The target is the NLP1-9 GAF domain-containing protein from Planctomycetota, and the sequence shown may be one domain of it. GAF domains are a widespread family of small regulatory modules, many of which bind small molecules.

Target sequence: MDSAKMLSTMEGICNQHGWHLGVFYLLEDDRLNCAGQETCIKNPHLRAYQEECKKYKFKKGVGVPGRVWQNQNYEWVNNVQNLDVSEYPRAAPAKTMGIKASLGVPYKQDGNFMGVMEFFNINKVECDSAMVQDIMKKCGG

The site lies on two helical stretches and the loop before one of them. The loop contributes T39, C40 and I41; the helices contribute E11, P44, H45, R47, A48, E51, E52, T96 and M97. It is a mixed surface, with greasy patches (I41, P44, A48, M97) set among acidic residues (E11, E51, E52) and one arginine, R47.

The binder is a nanobody of 114 residues, numbered sequentially along the chain rather than by an antibody scheme. Its three variable loops are CDR1, CDR2 and CDR3.

Starting binder sequence: QVQLQESGGGLVQAGGSLRLSCAASGSLFSDYSMGWYRQAPGKQREFVAISHDGFTYYAGSVKGRFTISRDNAKNTVYLQMNSLEPEDTAVYYCNVFQSFKDYWGQGTQVTVSA

Predicted complex (target, then binder):
Amino acid sequence: MDSAKMLSTMEGICNQHGWHLGVFYLLEDDRLNCAGQETCIKNPHLRAYQEECKKYKFKKGVGVPGRVWQNQNYEWVNNVQNLDVSEYPRAAPAKTMGIKASLGVPYKQDGNFMGVMEFFNINKVECDSAMVQDIMKKCGG
Amino acid sequence: QVQLQESGGGLVQAGGSLRLSCAASGSLFSDYSMGWYRQAPGKQREFVAISHDGFTYYAGSVKGRFTISRDNAKNTVYLQMNSLEPEDTAVYYCNVFQSFKDYWGQGTQVTVSA
Repeated sequence: MDSAKMLSTMEGICNQHGWHLGVFYLLEDDRLNCAGQETCIKNPHLRAYQEECKKYKFKKGVGVPGRVWQNQNYEWVNNVQNLDVSEYPRAAPAKTMGIKASLGVPYKQDGNFMGVMEFFNINKVECDSAMVQDIMKKCGG
Repeated sequence: QVQLQESGGGLVQAGGSLRLSCAASGSLFSDYSMGWYRQAPGKQREFVAISHDGFTYYAGSVKGRFTISRDNAKNTVYLQMNSLEPEDTAVYYCNVFQSFKDYWGQGTQVTVSA
């Protein structure tokens, strides 16, 4: 995977659409793993949430990253604090850090699924289909 | 760019205390975080604490024993380390994060003897 291109894509999306944090979960064998250097942090205290994300490895179908992987389609959550731990394993740190809106998107390079980009906002954000279409396109979809 | 200068490391007996300091200089923007990471021999660098705009957060292994504080006028971050244990032995690195980039100090050695 071209990591520089992936990071540039994530930063561009955060800048253009106002996301406060972007993280990437790389597919490695049968798990999605957060590779710590592949993040976009627009709000510096969200570094703490990025550090918590490194502790989670998602199987297919588990959490937002696992469901995005399984379905090969985006998942938008207006407010993750409305989800329980079975739906959102990171529920406790998300509550602590004030994470509300979340968007997960499959990331592809040359038609190959590489992993899942996640974007976060500390405000509730209603799903905007035009924004999602733009982000999906930039992520290789 | 950003330059970071750590100080305050050393040798201390278990149960003792140390205070680390890190001064940042150079191209600092108005909105940046400061923090501490550490690396023990044979281990990966791990998060210790972060300070940003009044927000603080600690790794679970140091919570309650370590306190991060910051003097914004001096662009300086401090780490007060109390009740030190041999497992706290590591090189401690100061971190600044701004504009999507991490900046790192050269590290200061903390050694906790039994």

All structures and outcomes here are computed, not measured: a model builds each interface, and its score serves as the forecast of binding. Each step changes the best design so far, called the template.

### Step 1: H52Y

Checked H52Y in silico; it looks like a wash. The template here is the starting design, and it stays in place. Position 52 is in CDR2, and the mutation replaces histidine with a larger aromatic side chain that carries a hydroxyl. The model settles on no reliable interface for either version, so there are no trustworthy contacts to compare, and the result says little about what residue 52 does.

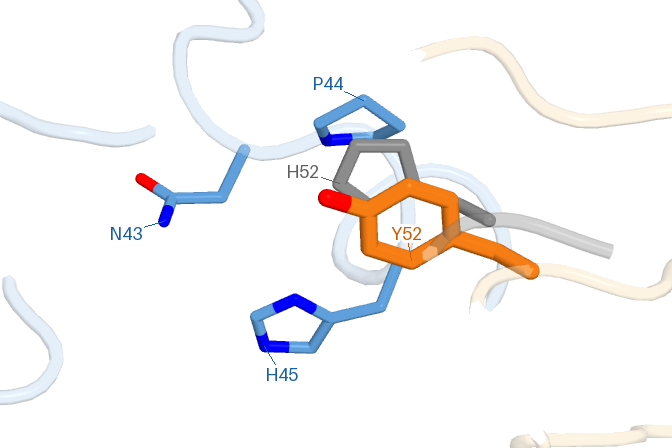
Close-up of H52Y, with the old side chain in gray, the new one in orange and target residues N43, P44 and H45 in blue. Dashes in these pictures mark polar contacts in a single prediction; the text follows the consensus of the predictions, so the two can differ.

### Step 2: H52I + Y57R + F100Q

It is the H52I + Y57R + F100Q variant whose binding to the target is assessed here, and that binding is predicted to be weaker than that of the template, which is kept. Two mutations fall in CDR2 and one in CDR3. Together they remove three aromatic side chains, leaving an aliphatic one, a positively charged one and a polar one. Neither version has a dependable pose, so the contacts do not explain the drop, and it cannot be divided among the three mutations.

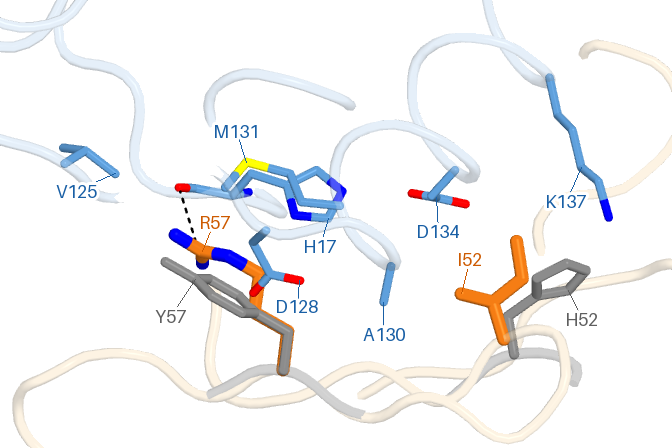
Close-up of Y57R and H52I, the old binder laid onto the new pose, with target residues H17, V125, D128, A130, M131, D134 and K137.

### Step 3: Y32F + F55E + F100I

Entry note: the Y32F + F55E + F100I variant of this binder is predicted to bind the target less tightly than the template, which remains the starting design. Y32 is in CDR1, F55 in CDR2 and F100 in CDR3. The most drastic swap is F55E, which puts a negative charge where a greasy ring was. That may be part of the cost, but the interface is still unresolved and no mutation is tested alone.

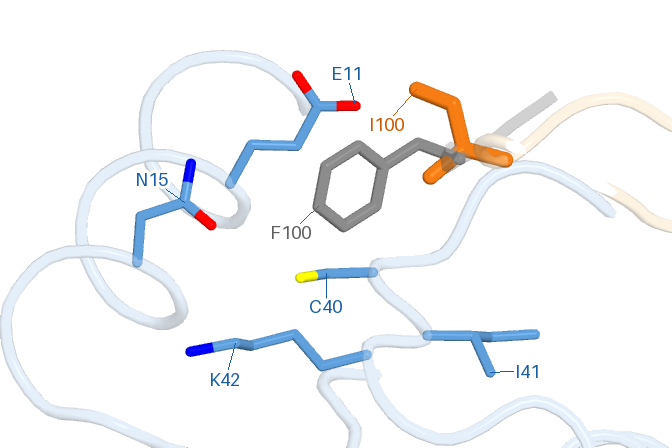
Close-up of F100I, with target residues E11, N15, C40, I41 and K42.

### Step 4: H52Y + T56R

The model suggests that H52Y + T56R leaves affinity for the target where it was. Both mutations are in CDR2: the tyrosine of step 1 returns, now joined by an arginine that adds length and positive charge at position 56. As before, no reliable interface emerges on either side of the comparison, so the contacts give no reason for the result. The template does not change.

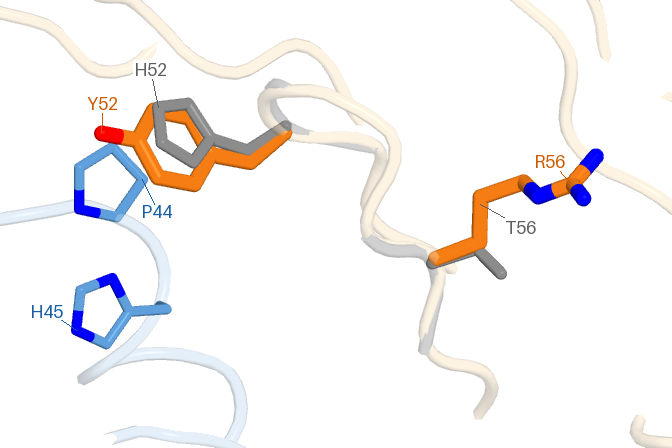
Close-up of H52Y and T56R, the old binder laid onto the new pose, with target residues P44 and H45.

### Step 5: S33Q + F55R + F100I

Once S33Q + F55R + F100I is introduced, the binder becomes, by prediction, a weaker binder, and the template is retained. S33 is in CDR1. The other two positions also changed in step 3, where F100I was the same and residue 55 took the opposite charge. A charged side chain in place of F55 is thus common to both losing sets, but so is F100I. Without a resolved pose, either could be responsible, or both.

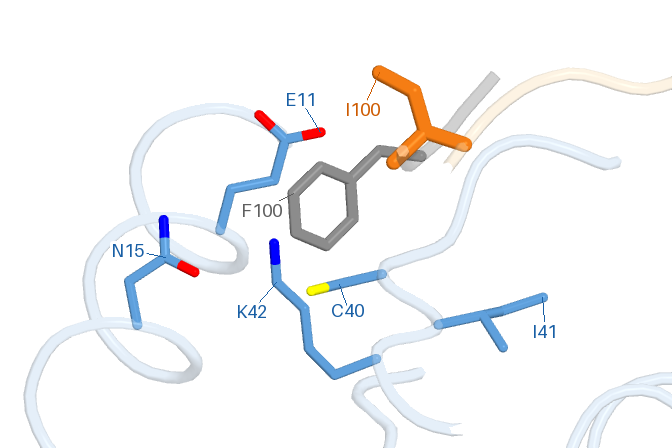
Close-up of F100I, with target residues E11, N15, C40, I41 and K42.

### Step 6: F100N

Checked F100N in silico; it looks like a binder upgrade. The variant becomes the new template. In the old template F100 has no interpretable contacts, whereas N100, in CDR3, now sits in a defined interface. It hydrogen-bonds to the target's E11 and to the backbone of I41, and rests against C40. A likely reason is that a compact polar side chain can satisfy polar partners here that a phenylalanine ring cannot. The mutation is made alone, so the predicted gain belongs to it.

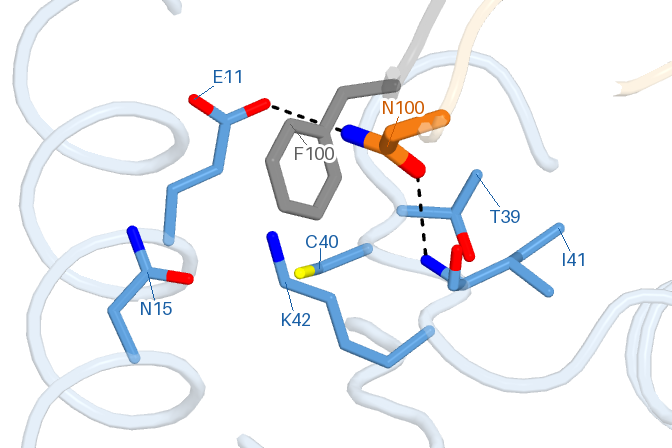
Close-up of F100N, with target residues E11, N15, T39, C40, I41 and K42.

### Step 7: H52Y

It is the H52Y variant whose binding to the target is assessed here, and that binding is predicted to be stronger than that of the template. It is carried forward. In the template, H52 lies against the target's P44 and H45 and hydrogen-bonds to the backbone of H45. Y52 keeps both packing contacts but gives up the hydrogen bond. The larger aromatic surface against proline and histidine probably more than repays that loss. The same mutation made no difference in step 1, where the surrounding interface was not defined.

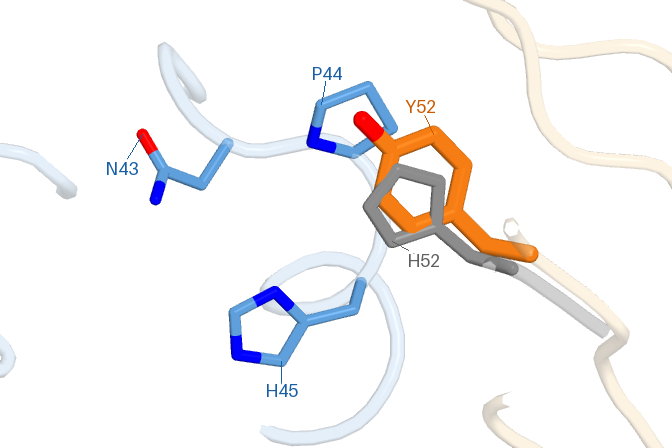
Close-up of H52Y, with target residues N43, P44 and H45.

### Step 8: F55Y

Entry note: the F55Y variant of this binder is predicted to bind the target far less tightly than the template, which stays. F55, in CDR2, nestles against the target's H45 and M97. Tyrosine differs from phenylalanine only by a hydroxyl, yet the model no longer finds a reliable interface. The plausible reason is polarity: the added hydroxyl is poorly suited to a contact that includes the greasy M97. Since this is a single mutation, the predicted loss is its own.

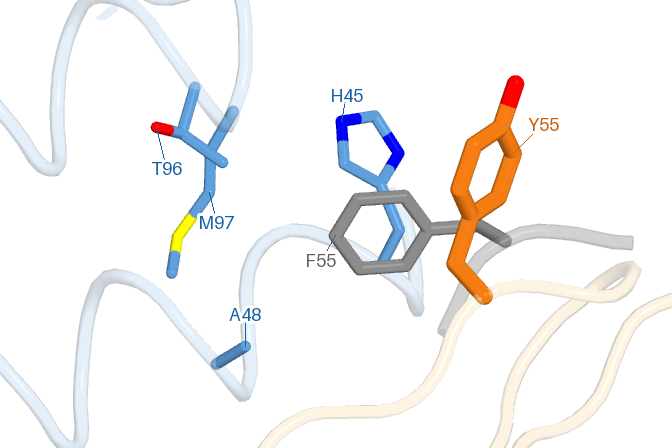
Close-up of F55Y, with target residues H45, A48, T96 and M97.

### Step 9: L28I + N100K

The model suggests that L28I + N100K leaves affinity for the target much lower than before, and the template is unchanged. L28, in CDR1, has no lasting contact with the target. N100 has several: hydrogen bonds to E11 and to the backbones of T39 and I41, plus packing on C40. The variant has no dependable pose. Lysine's charge might seem to suit E11, but its longer side chain lacks asparagine's amide and may not replace that whole set of contacts. N100K is therefore the likelier culprit, though the pair does not prove it.

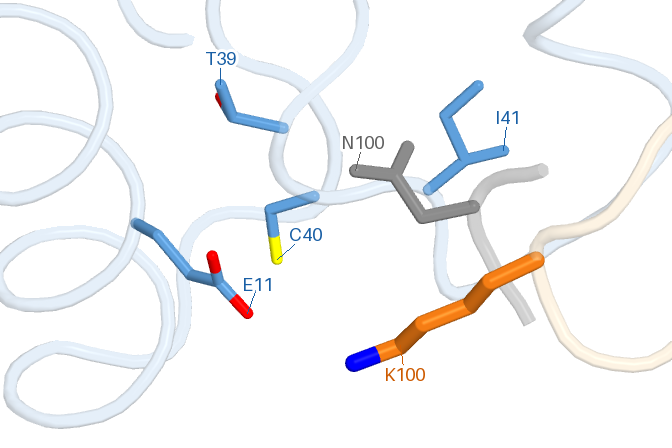
Close-up of N100K, with target residues E11, T39, C40 and I41.

### Step 10: G54S

Once G54S is introduced, the binder becomes, by prediction, neither a tighter nor a weaker binder. The template is kept. Position 54 is in CDR2, next to the important F55, but neither the glycine nor the serine holds a lasting contact with the target. A small polar side chain that meets nothing would be expected to change little.

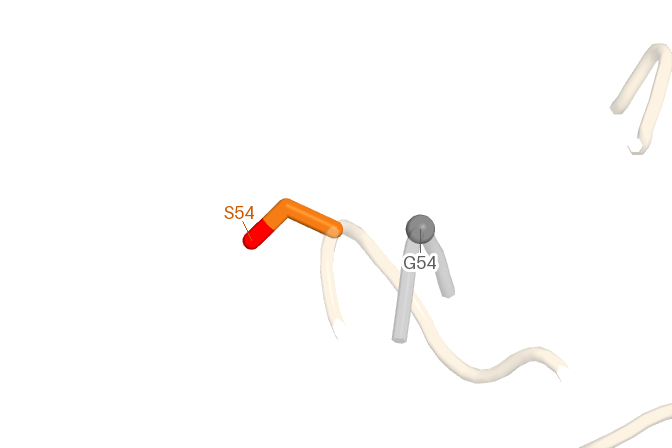
Close-up of G54S, with no target residue close enough to be drawn.

### Step 11: F97L + K101R

Checked F97L + K101R in silico; it looks like a binder upgrade, and the variant becomes the template. Both positions are in CDR3. F97 packs against the target's I41 and R47; L97 keeps those two and adds P44. K101 and its replacement R101 make no steady contact. Elsewhere, D31 loses its contact with P44 and Y37 its hydrogen bond to R47. The smaller, still greasy leucine may fit better among these neighbors, but K101R was not tested separately.

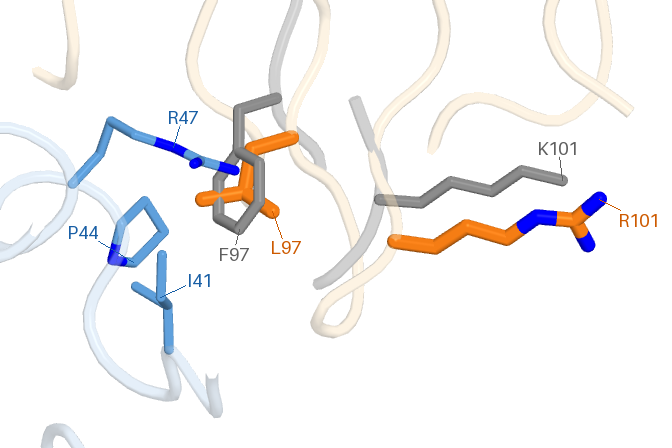
Close-up of F97L and K101R, with target residues I41, P44 and R47.

### Step 12: T56R + Y58D

It is the T56R + Y58D variant whose binding to the target is assessed here, and that binding is predicted to be on par with that of the template, which holds its place. Both positions are in CDR2, and neither has a steady target contact before or after. The modelled interface does regain the hydrogen bond from Y37 to the target's R47, but with no visible benefit to the forecast. The charges introduced probably sit too far from the target to matter much.

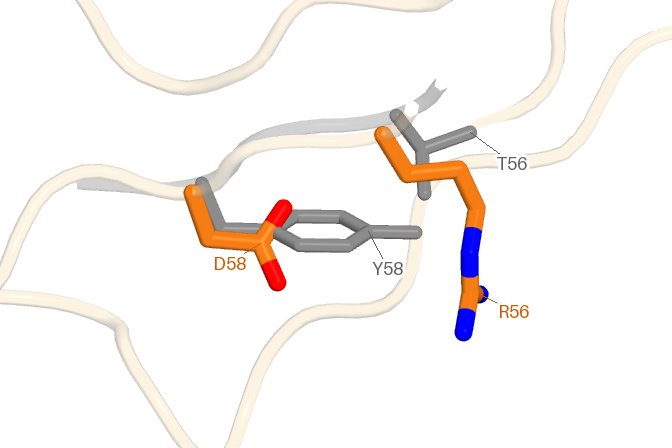
Close-up of T56R and Y58D, with no target residue close enough to be drawn.

### Step 13: Y58D

Entry note: the Y58D variant of this binder is predicted to bind the target about as tightly as the template, which is again kept. This isolates one half of the previous pair. Residue 58 touches nothing lasting on the target as tyrosine or as aspartate, so even a change from a large aromatic side chain to a small acidic one appears to be tolerated.

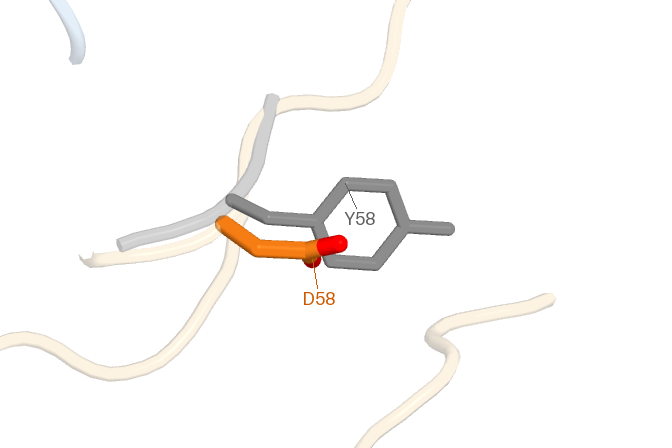
Close-up of Y58D, with no target residue close enough to be drawn.

### Step 14: I50F + D102S

The model suggests that I50F + D102S leaves affinity for the target much lower than before, and the template stands. Both residues meet the target's R47: I50, in CDR2, packs against it, and D102, in CDR3, forms a salt bridge with it. The variant has no reliable pose. Serine has no charge with which to pair with the arginine, which probably contributes, but the bulkier phenylalanine at position 50 may also do harm. The pair leaves their shares unknown.

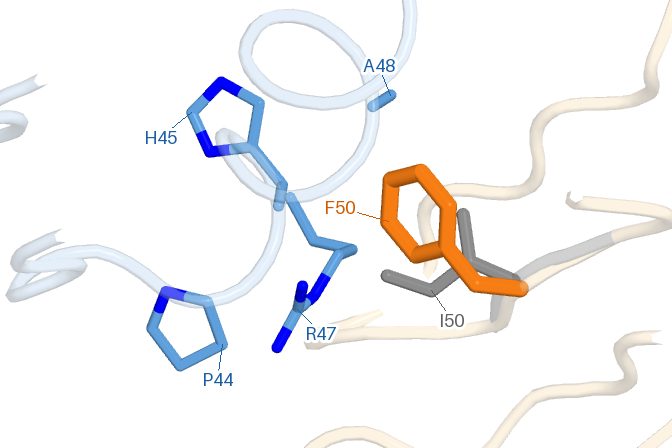
Close-up of I50F, the variant laid onto the earlier design's pose, with target residues P44, H45, R47 and A48.

### Step 15: S33A + D53E + T56R

Once S33A + D53E + T56R is introduced, the binder becomes, by prediction, a tighter binder, and it replaces the template. S33, in CDR1, only grazes the target's P44, and A33 does the same. Positions 53 and 56, in CDR2, have no steady target contact before or after. Elsewhere, Y57 loses its packing on T96. The contacts do not explain this gain, and it cannot be assigned to any one of the three mutations.

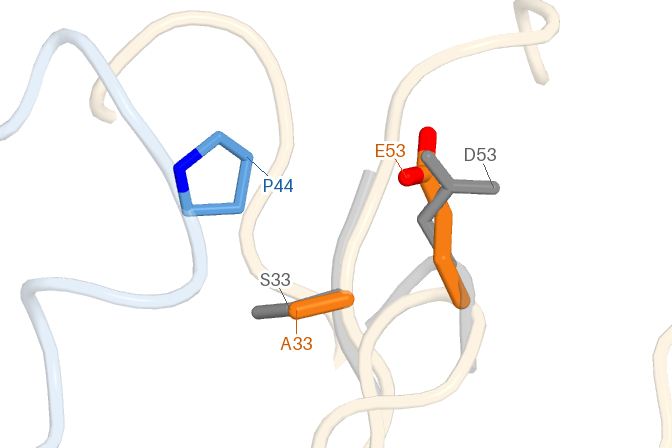
Close-up of S33A and D53E, with target residue P44.

### The best design

The variant from step 15 is the best overall, and it is predicted to bind far better than the starting design. It carries S33A, H52Y, D53E, T56R, F97L, F100N and K101R, and its modelled interface is a confident one.

Final binder sequence: QVQLQESGGGLVQAGGSLRLSCAASGSLFSDYAMGWYRQAPGKQREFVAISYEGFRYYAGSVKGRFTISRDNAKNTVYLQMNSLEPEDTAVYYCNVLQSNRDYWGQGTQVTVSA

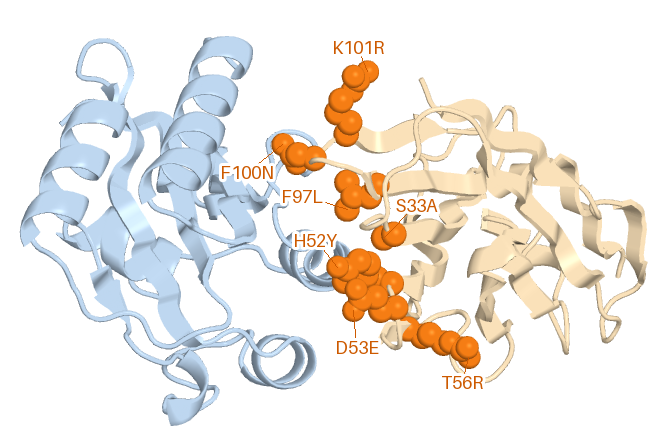
The whole final complex, target in pale blue and binder in pale orange, with the side chains that differ from the start as orange spheres.

### What this target wants from a binder

The predictions favor a small polar side chain at position 100, where asparagine reaches E11 and the backbone of I41 while resting on C40. Glutamine, isoleucine and lysine all appear there in losing variants, though always alongside other mutations.

Position 55 calls for phenylalanine, which lies against H45, A48 and M97. Tyrosine alone is predicted to be very costly, and both charged replacements sit in losing sets. Position 52 favors a broad aromatic side chain against P44 and H45, a preference that shows only once the interface is defined. At position 97, a greasy side chain suits I41, P44 and R47, with leucine apparently better than phenylalanine.

R47 also seems to want an acidic partner, D102, and the aliphatic I50 beside it; changing both at once is predicted to be very damaging. Y57 packs on A48, E52 and M97 and hydrogen-bonds to E52, while the framework residues Y37 and F47 meet E51. These three look worth keeping, but only Y57 was ever varied, and only within a losing set.

Positions 54 and 58 tolerate change and offer little to gain. Those at 33, 53 and 56 improved the forecast together for reasons the contacts do not show. The main things to avoid are polarity or charge at position 55, loss of the asparagine at 100, and disturbing the residues around R47.